User: How can a small helical binder grip a site where charged and polar side chains mix with hydrophobic patches, across helices and loops? The target is a YCII-related domain-containing protein from Boletales.

Target sequence: MRLMTYPVGRRHFTASAQRQQTYIVWAPDNTDEGALARRMAVRQKHFVAANKLIKQGILKVAGGLLTPDTQDAAPGNRRFVGSALLYEAENLDAVRKFVEQDLYWTENVWDKDKIVILPIIMATTLQERAGIT

Starting minibinder: MMTNEEIIEELEELREKVYEAMSAHDDLLKAVLKESKKIAKKFLPSFMNPDDRFERIVNFIDDLIDELQ

This is the structural model for those sequences.
């Protein structure tokens, strides 16, 4: 079986490179009555911040987790239960800092006691799964 | 006749205006929630940004910039 390598682009100009590793974050939302409203009140600002991290190469995946019974619902009828994120960062402490700076952390959308942050070894590259060549 | 570089600059400016609208949307929801829980609950489905309109506009802008580069 031939494995395709991820293409290395035009960015070989640095004198020193920081080692980057991939981390998955599973962040359940708080379940109190006001949690959904708090999520919605910062959702657009969260998207803007996440999009900037994506352009910087820090955030690779960001998404809202839904209840299974609303996965096919119209967007206004979706029920969110958390977030899933994929970071590239130097170490676990860097990921924790990004998580703790997230509006969903500071505005008490996420259940801080249930957040899971773990390193992940990718079985495939994100580029291969997205069909980008 | 605009060049690709000029179009990209205009698209970047448009994206910033969309970001400003997204921030204002959140600030408005927060203000309504603070003023009246009853009113906020009634209009929360509308505030959820049905059809992800802001996100789709930003994604379109970014896709077009990538194509012009």
């Amino acid at each position: 079986m031939r494995l395709m390598t991820y293409p290395v682009g035009r960015r070989h100009f640095t004198a020193s490179a920081q080692r980057q590793q991939t981390y998955i974050v599973w962040a359940p939302d708080n379940t109190d009555e006001g949690a959904l409203a708090r999520r919605m009140a910062v959702r657009q600002k969260h998207f803007v911040a996440a999009n900037k991290l994506i352009k910087q190469g820090i955030l690779k995946v960001a998404g809202g987790l839904l209840t299974p019974d609303t996965q096919d619902a119209a967007p206004g009828n979706r029920r969110f239960v958390g977030s899933a994120l994929l970071y590239e960062a130097e170490n676990l402490d860097a990921v924790r800092k990004f998580v703790e700076q997230d509006l969903y952390w500071t505005e008490n959308v996420w259940d801080k006691d249930k957040i899971v942050i773990l390193p992940i070894i990718m079985a495939t590259t994100l580029q291969e799964r997205a069909g980008i060549t | 006749m605009m060049t690709n570089e000029e179009i990209i600059e205009e698209l970047e400016e448009l994206r910033e205006k969309v970001y400003e609208a997204m921030s204002a949307h959140d600030d408005l929801l927060k203000a309504v929630l603070k003023e009246s829980k009853k009113i906020a609950k009634k209009f929360l489905p509308s505030f959820m940004n049905p059809d992800d309109r802001f996100e789709r506009i930003v994604n379109f802008i970014d896709d077009l910039i990538d194509e012009l580069q």

Expert: It has to cover those patches without stranding polar groups away from water. All structures here are predicted, and every verdict on binding is computed from them rather than measured.

User: Take L29Y/L44Y. Both binder leucines touch target M40, and L29 also meets target A41.

Expert: The pair is disfavored by the calculation, so the start remains the parent sequence, the best so far on which each round builds. No reliable pose emerges. Tyrosine may be too bulky, but neither change can be blamed alone.

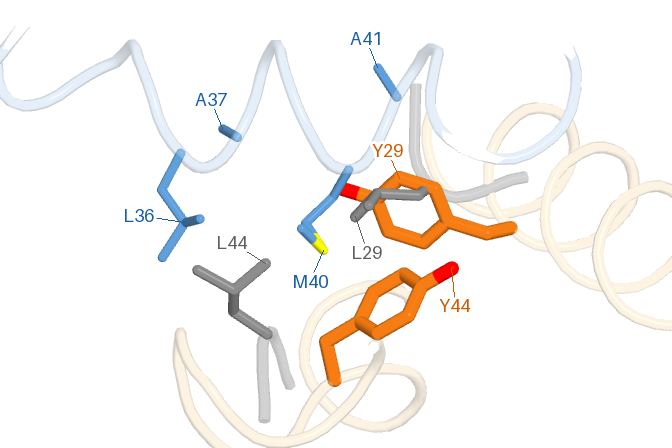
L29Y/L44Y beside target L36, A37, M40 and A41, with old side chains gray, new ones orange and target residues blue. Dashes in these pictures mark polar contacts in a single prediction; the text counts only contacts that most of the models share.

User: What about E55D? The glutamate forms a salt bridge with target R43 and lies against F47.

Expert: It underperforms in silico, and its placement is uncertain. Aspartate keeps the charge but may lack the reach.

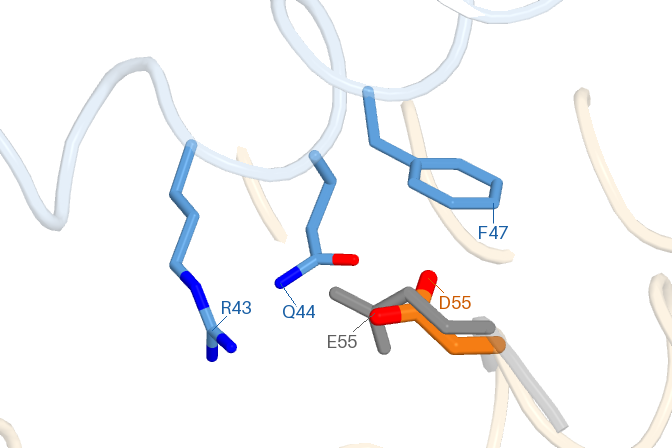
E55D overlaid on the parent's pose, near target R43, Q44 and F47.

User: And N49E, where the asparagine only grazes target R43 and Q44?

Expert: This is predicted to boost binding greatly and becomes the parent sequence. Binder E49 rests against target P75 and G76 and hydrogen-bonds to the G76 backbone, while binder P45 and M48 add contacts there. The longer side chain probably anchors this second patch.

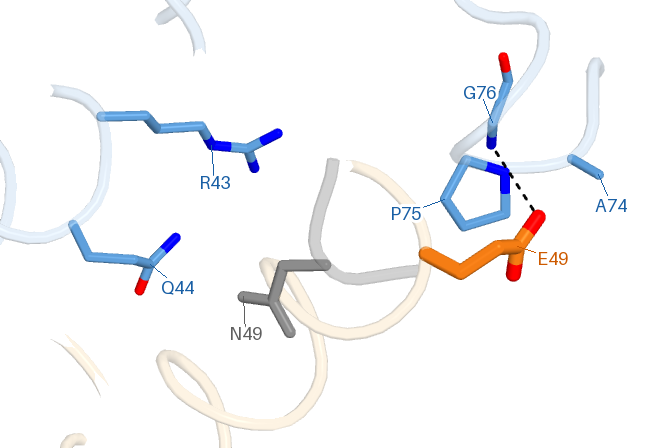
N49E with target R43, Q44, A74, P75 and G76.

User: Binder L33 sits against target A37. How does L33Y fare?

Expert: It is strongly disfavored by the calculation. Without a dependable pose, crowding against the target helix is only a guess.

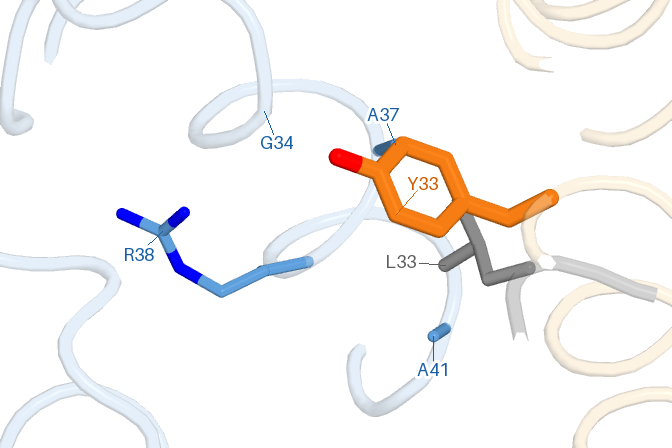
L33Y with target G34, A37, R38 and A41.

User: What if L29K replaces the leucine lying on target M40 and A41?

Expert: That is predicted to be neutral and is not kept. The lysine hydrogen-bonds to the backbone of target M40, perhaps offsetting losses such as binder E49's hydrogen bond.

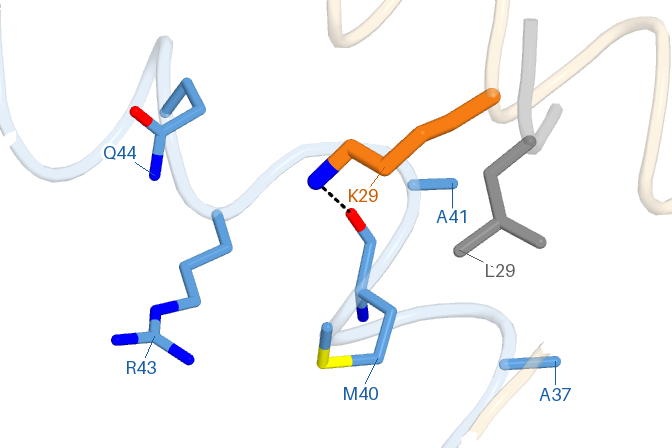
L29K with target A37, M40, A41, R43 and Q44.

User: Binder D52 forms salt bridges with target R43 and R78. What does D52W do?

Expert: It is predicted to be highly deleterious. Tryptophan touches target P75 instead, and binder E49 loses hold of target G76. A neutral ring is presumably a poor substitute for an acid between two arginines.

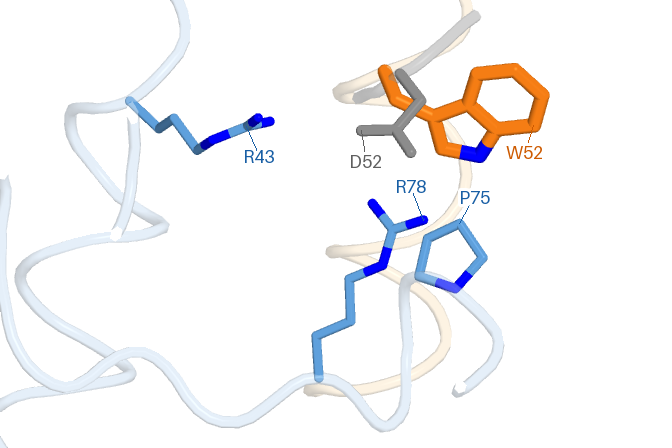
D52W with target R43, P75 and R78.

User: Consider K41N/R56Q. Binder K41 makes a salt bridge with target E33, while binder R56 has no lasting target contact.

Expert: The pair outperforms the parent sequence in silico, and both are carried forward. The asparagine hydrogen-bonds to the backbone of target E33, and binder L33 and K37 gain contacts nearby. A shorter side chain may let the helices settle closer, though this round cannot separate the two changes.

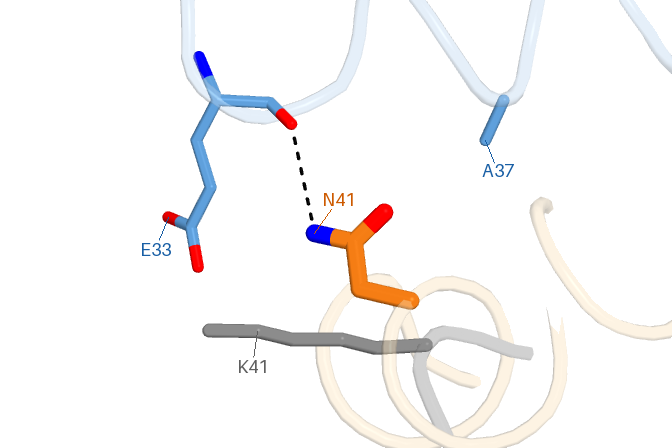
K41N with target E33 and A37.

User: And D26Q? The aspartate nestles against target A41, V42, Q44 and K45, hydrogen-bonding to the backbone of the latter two.

Expert: It is predicted to diminish binding sharply. Glutamine bonds to the backbone of target A41, R43 and Q44, and the salt bridges from binder D27 and K30 to target K45 and E107 disappear. Its extra length probably displaces these neighbors.

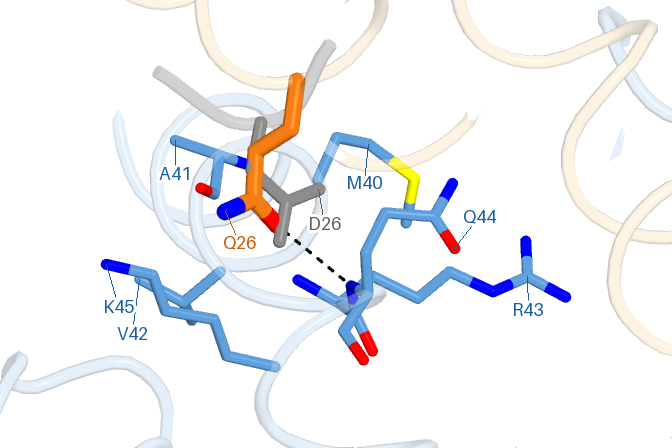
D26Q with target residues M40 through K45.

User: Binder M48 touches target M40, P75, G76, R78 and F80. How about M48L?

Expert: It underperforms badly in silico. Leucine retains only target M40 and G76, suggesting that this recess suits methionine's longer, flexible chain.

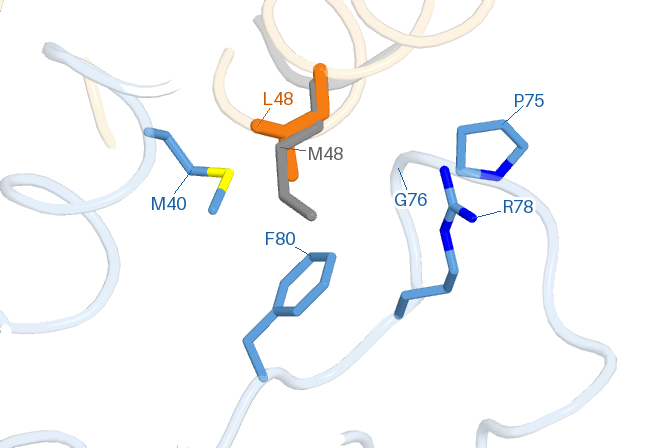
M48L with target M40, P75, G76, R78 and F80.

User: What of K37T, where the lysine leans on target E33 and G34?

Expert: The calculation favors it, and it joins the parent sequence. Threonine touches only target E33, and binder M48 loses target P75, so the contacts do not explain the gain.

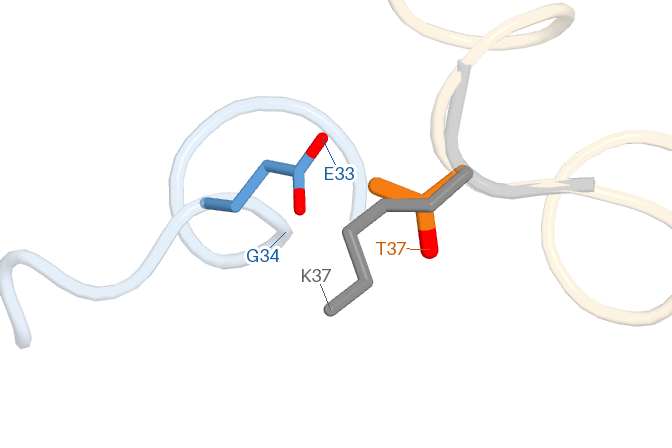
K37T with target E33 and G34.

User: Now F54Q/E55P. Both old residues contact target Q44, and the glutamate also pairs with target R43 and touches F47.

Expert: Together they are predicted to be deleterious. The glutamine hydrogen-bonds to target Q44, and proline still meets target Q44 and F47, but the salt bridge is gone. That loss or proline's strain on the helix could be responsible, though neither change is isolated.

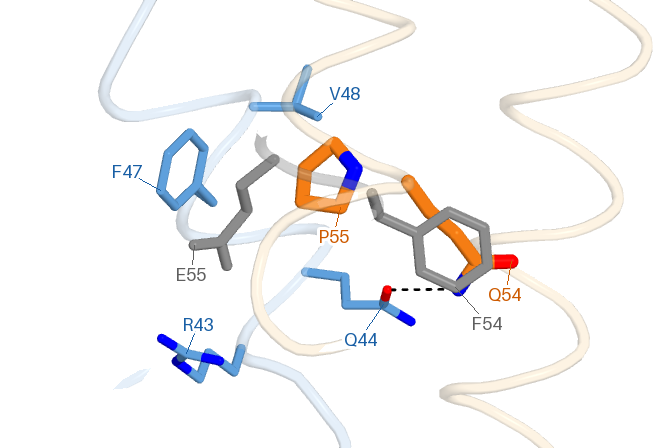
F54Q/E55P with target R43, Q44, F47 and V48.

User: Binder L44 now fits against target L36, A37 and M40. What happens with L44F?

Expert: The calculation disfavors it heavily and yields no trustworthy pose. An aromatic ring may not fit here, which would agree with the round containing L44Y.

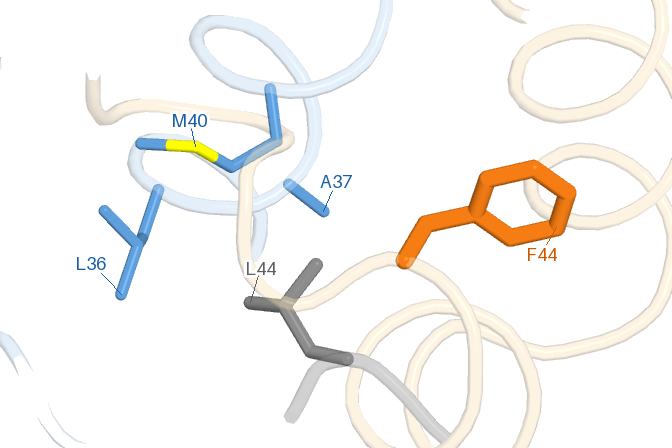
L44F overlaid on the parent's pose, near target L36, A37 and M40.

User: And M22G, removing a side chain that lies on target Q44 and F47?

Expert: It is predicted to be neutral, so the parent sequence stands. Glycine scarcely reaches target Q44, but binder Y19 picks up target F47 and a hydrogen bond to N51, which may compensate.

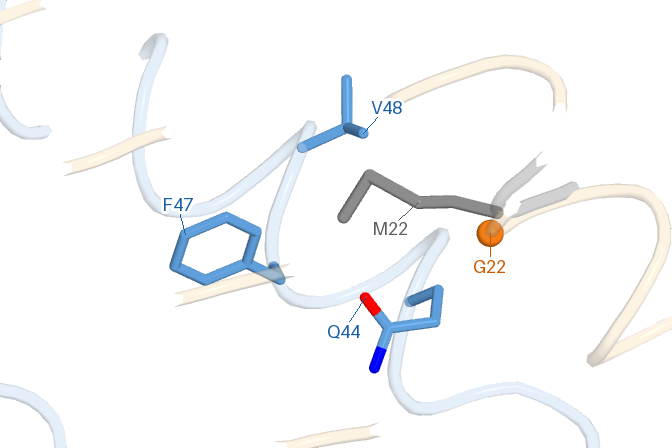
M22G with target Q44, F47 and V48.

User: Binder A40 just brushes target A37. How does A40M do?

Expert: It underperforms in silico. Methionine makes fuller contact with target A37, while binder K30 and E55 lose some packing. The added bulk may shift the binder.

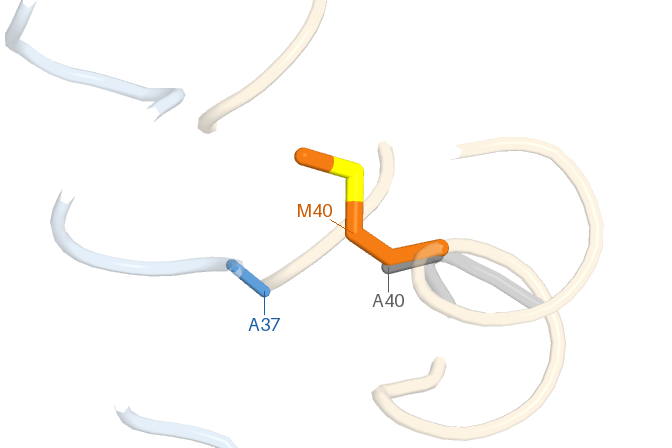
A40M with target A37.

User: What about D51Y? The aspartate has a salt bridge to target R43 and a hydrogen bond to Q44.

Expert: Predicted binding is greatly diminished. Tyrosine lies against target M40 and R43 but makes neither polar interaction, and that packing apparently cannot replace them.

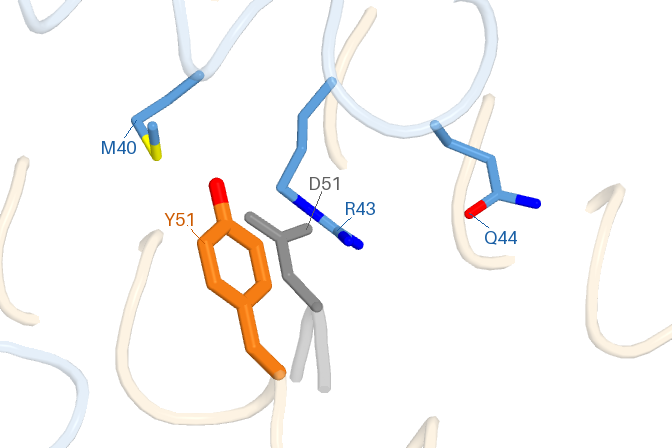
D51Y with target M40, R43 and Q44.

User: Suppose D26Q is made now that T37 is in the binder. The aspartate still holds the backbone of target Q44 and K45.

Expert: Again it is strongly disfavored by the calculation. Glutamine bonds to the backbone of target R43 and Q44 and loses V42 and K45. Both rounds suggest that a short carboxylate suits this stretch of backbone.

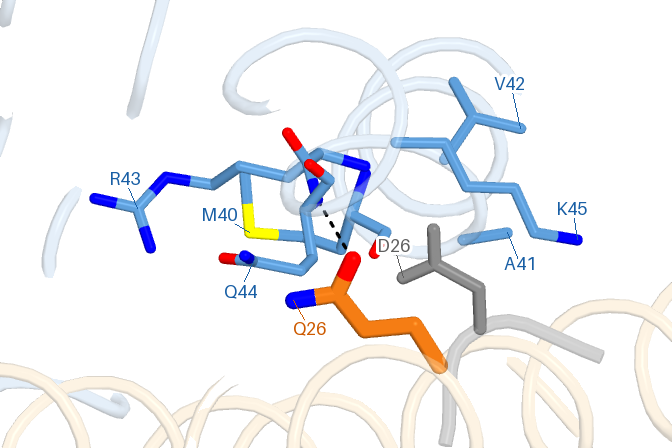
D26Q with target M40, A41, V42, R43, Q44 and K45.

User: And E55Y? The glutamate pairs with target R43, hydrogen-bonds to Q44 and touches F47.

Expert: It is predicted to be severely deleterious. Tyrosine touches all three and hydrogen-bonds to target R43, but that arginine loses its salt bridges to both this position and binder D52. Taken with E55D, this suggests that charge and length both matter.

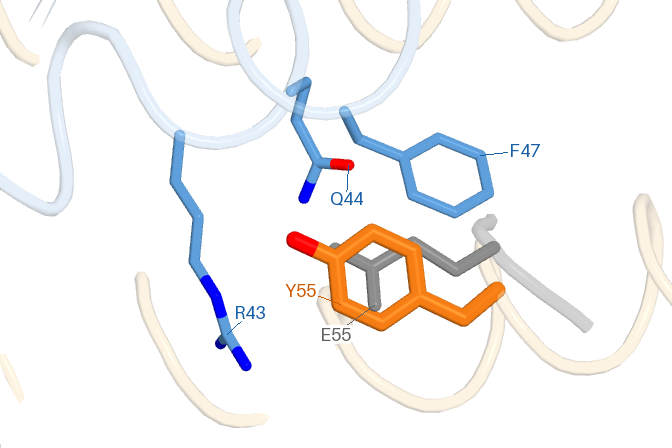
E55Y with target R43, Q44 and F47.

User: Binder N41 hydrogen-bonds to the backbone of target E33. What does N41K give?

Expert: It underperforms by a wide margin in silico. The salt bridge to target E33 returns, but binder T37 loses its contact there and binder E49 loses its hydrogen bond. Since binder Q56 stays, this isolates a preference for asparagine over lysine in this background, probably for its closer fit.

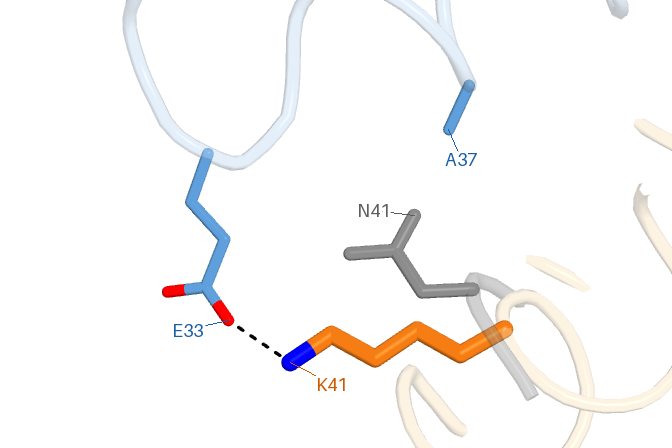
N41K with target E33 and A37.

User: Which design ranks highest overall?

Expert: The one carrying K37T/K41N/N49E/R56Q, which far outperforms the start in silico and has a confidently predicted interface.

Its sequence: MMTNEEIIEELEELREKVYEAMSAHDDLLKAVLKESTKIANKFLPSFMEPDDRFEQIVNFIDDLIDELQ

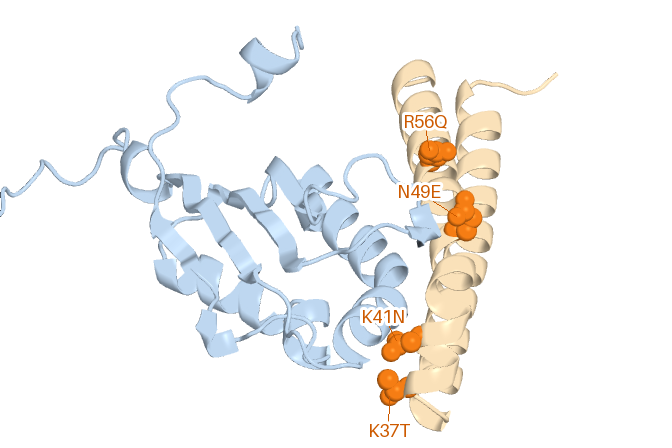
The whole final complex, target pale blue and binder pale orange, with the side chains of K37T/K41N/N49E/R56Q as orange spheres.

User: So what does this target want from a binder?

Expert: The predictions favor a cluster of acids on the binder's second helix, D51, D52 and E55, around target R43, with the D52 side chain also reaching target R78. They also favor side chains that hydrogen-bond to the target's backbone: binder D26 to target Q44 and K45, binder N41 to target E33, and binder E49 to target G76.

Between these polar anchors, they favor aliphatic packing, with binder L33 and L44 against target A37 and a flexible binder M48 reaching from target M40 to F80. Threonine is preferred to lysine at binder position 37 for unclear reasons, while positions 22 and 29 tolerate glycine and lysine respectively.

On the binder, the calculations argue against aromatic rings at 33 and 44 or in place of the clustered acids, and against glutamine at 26, methionine at 40, lysine at 41, leucine at 48 and a shortened acid at 55. Reach and fit appear to matter alongside charge, since even an added salt bridge can come with weaker predicted binding.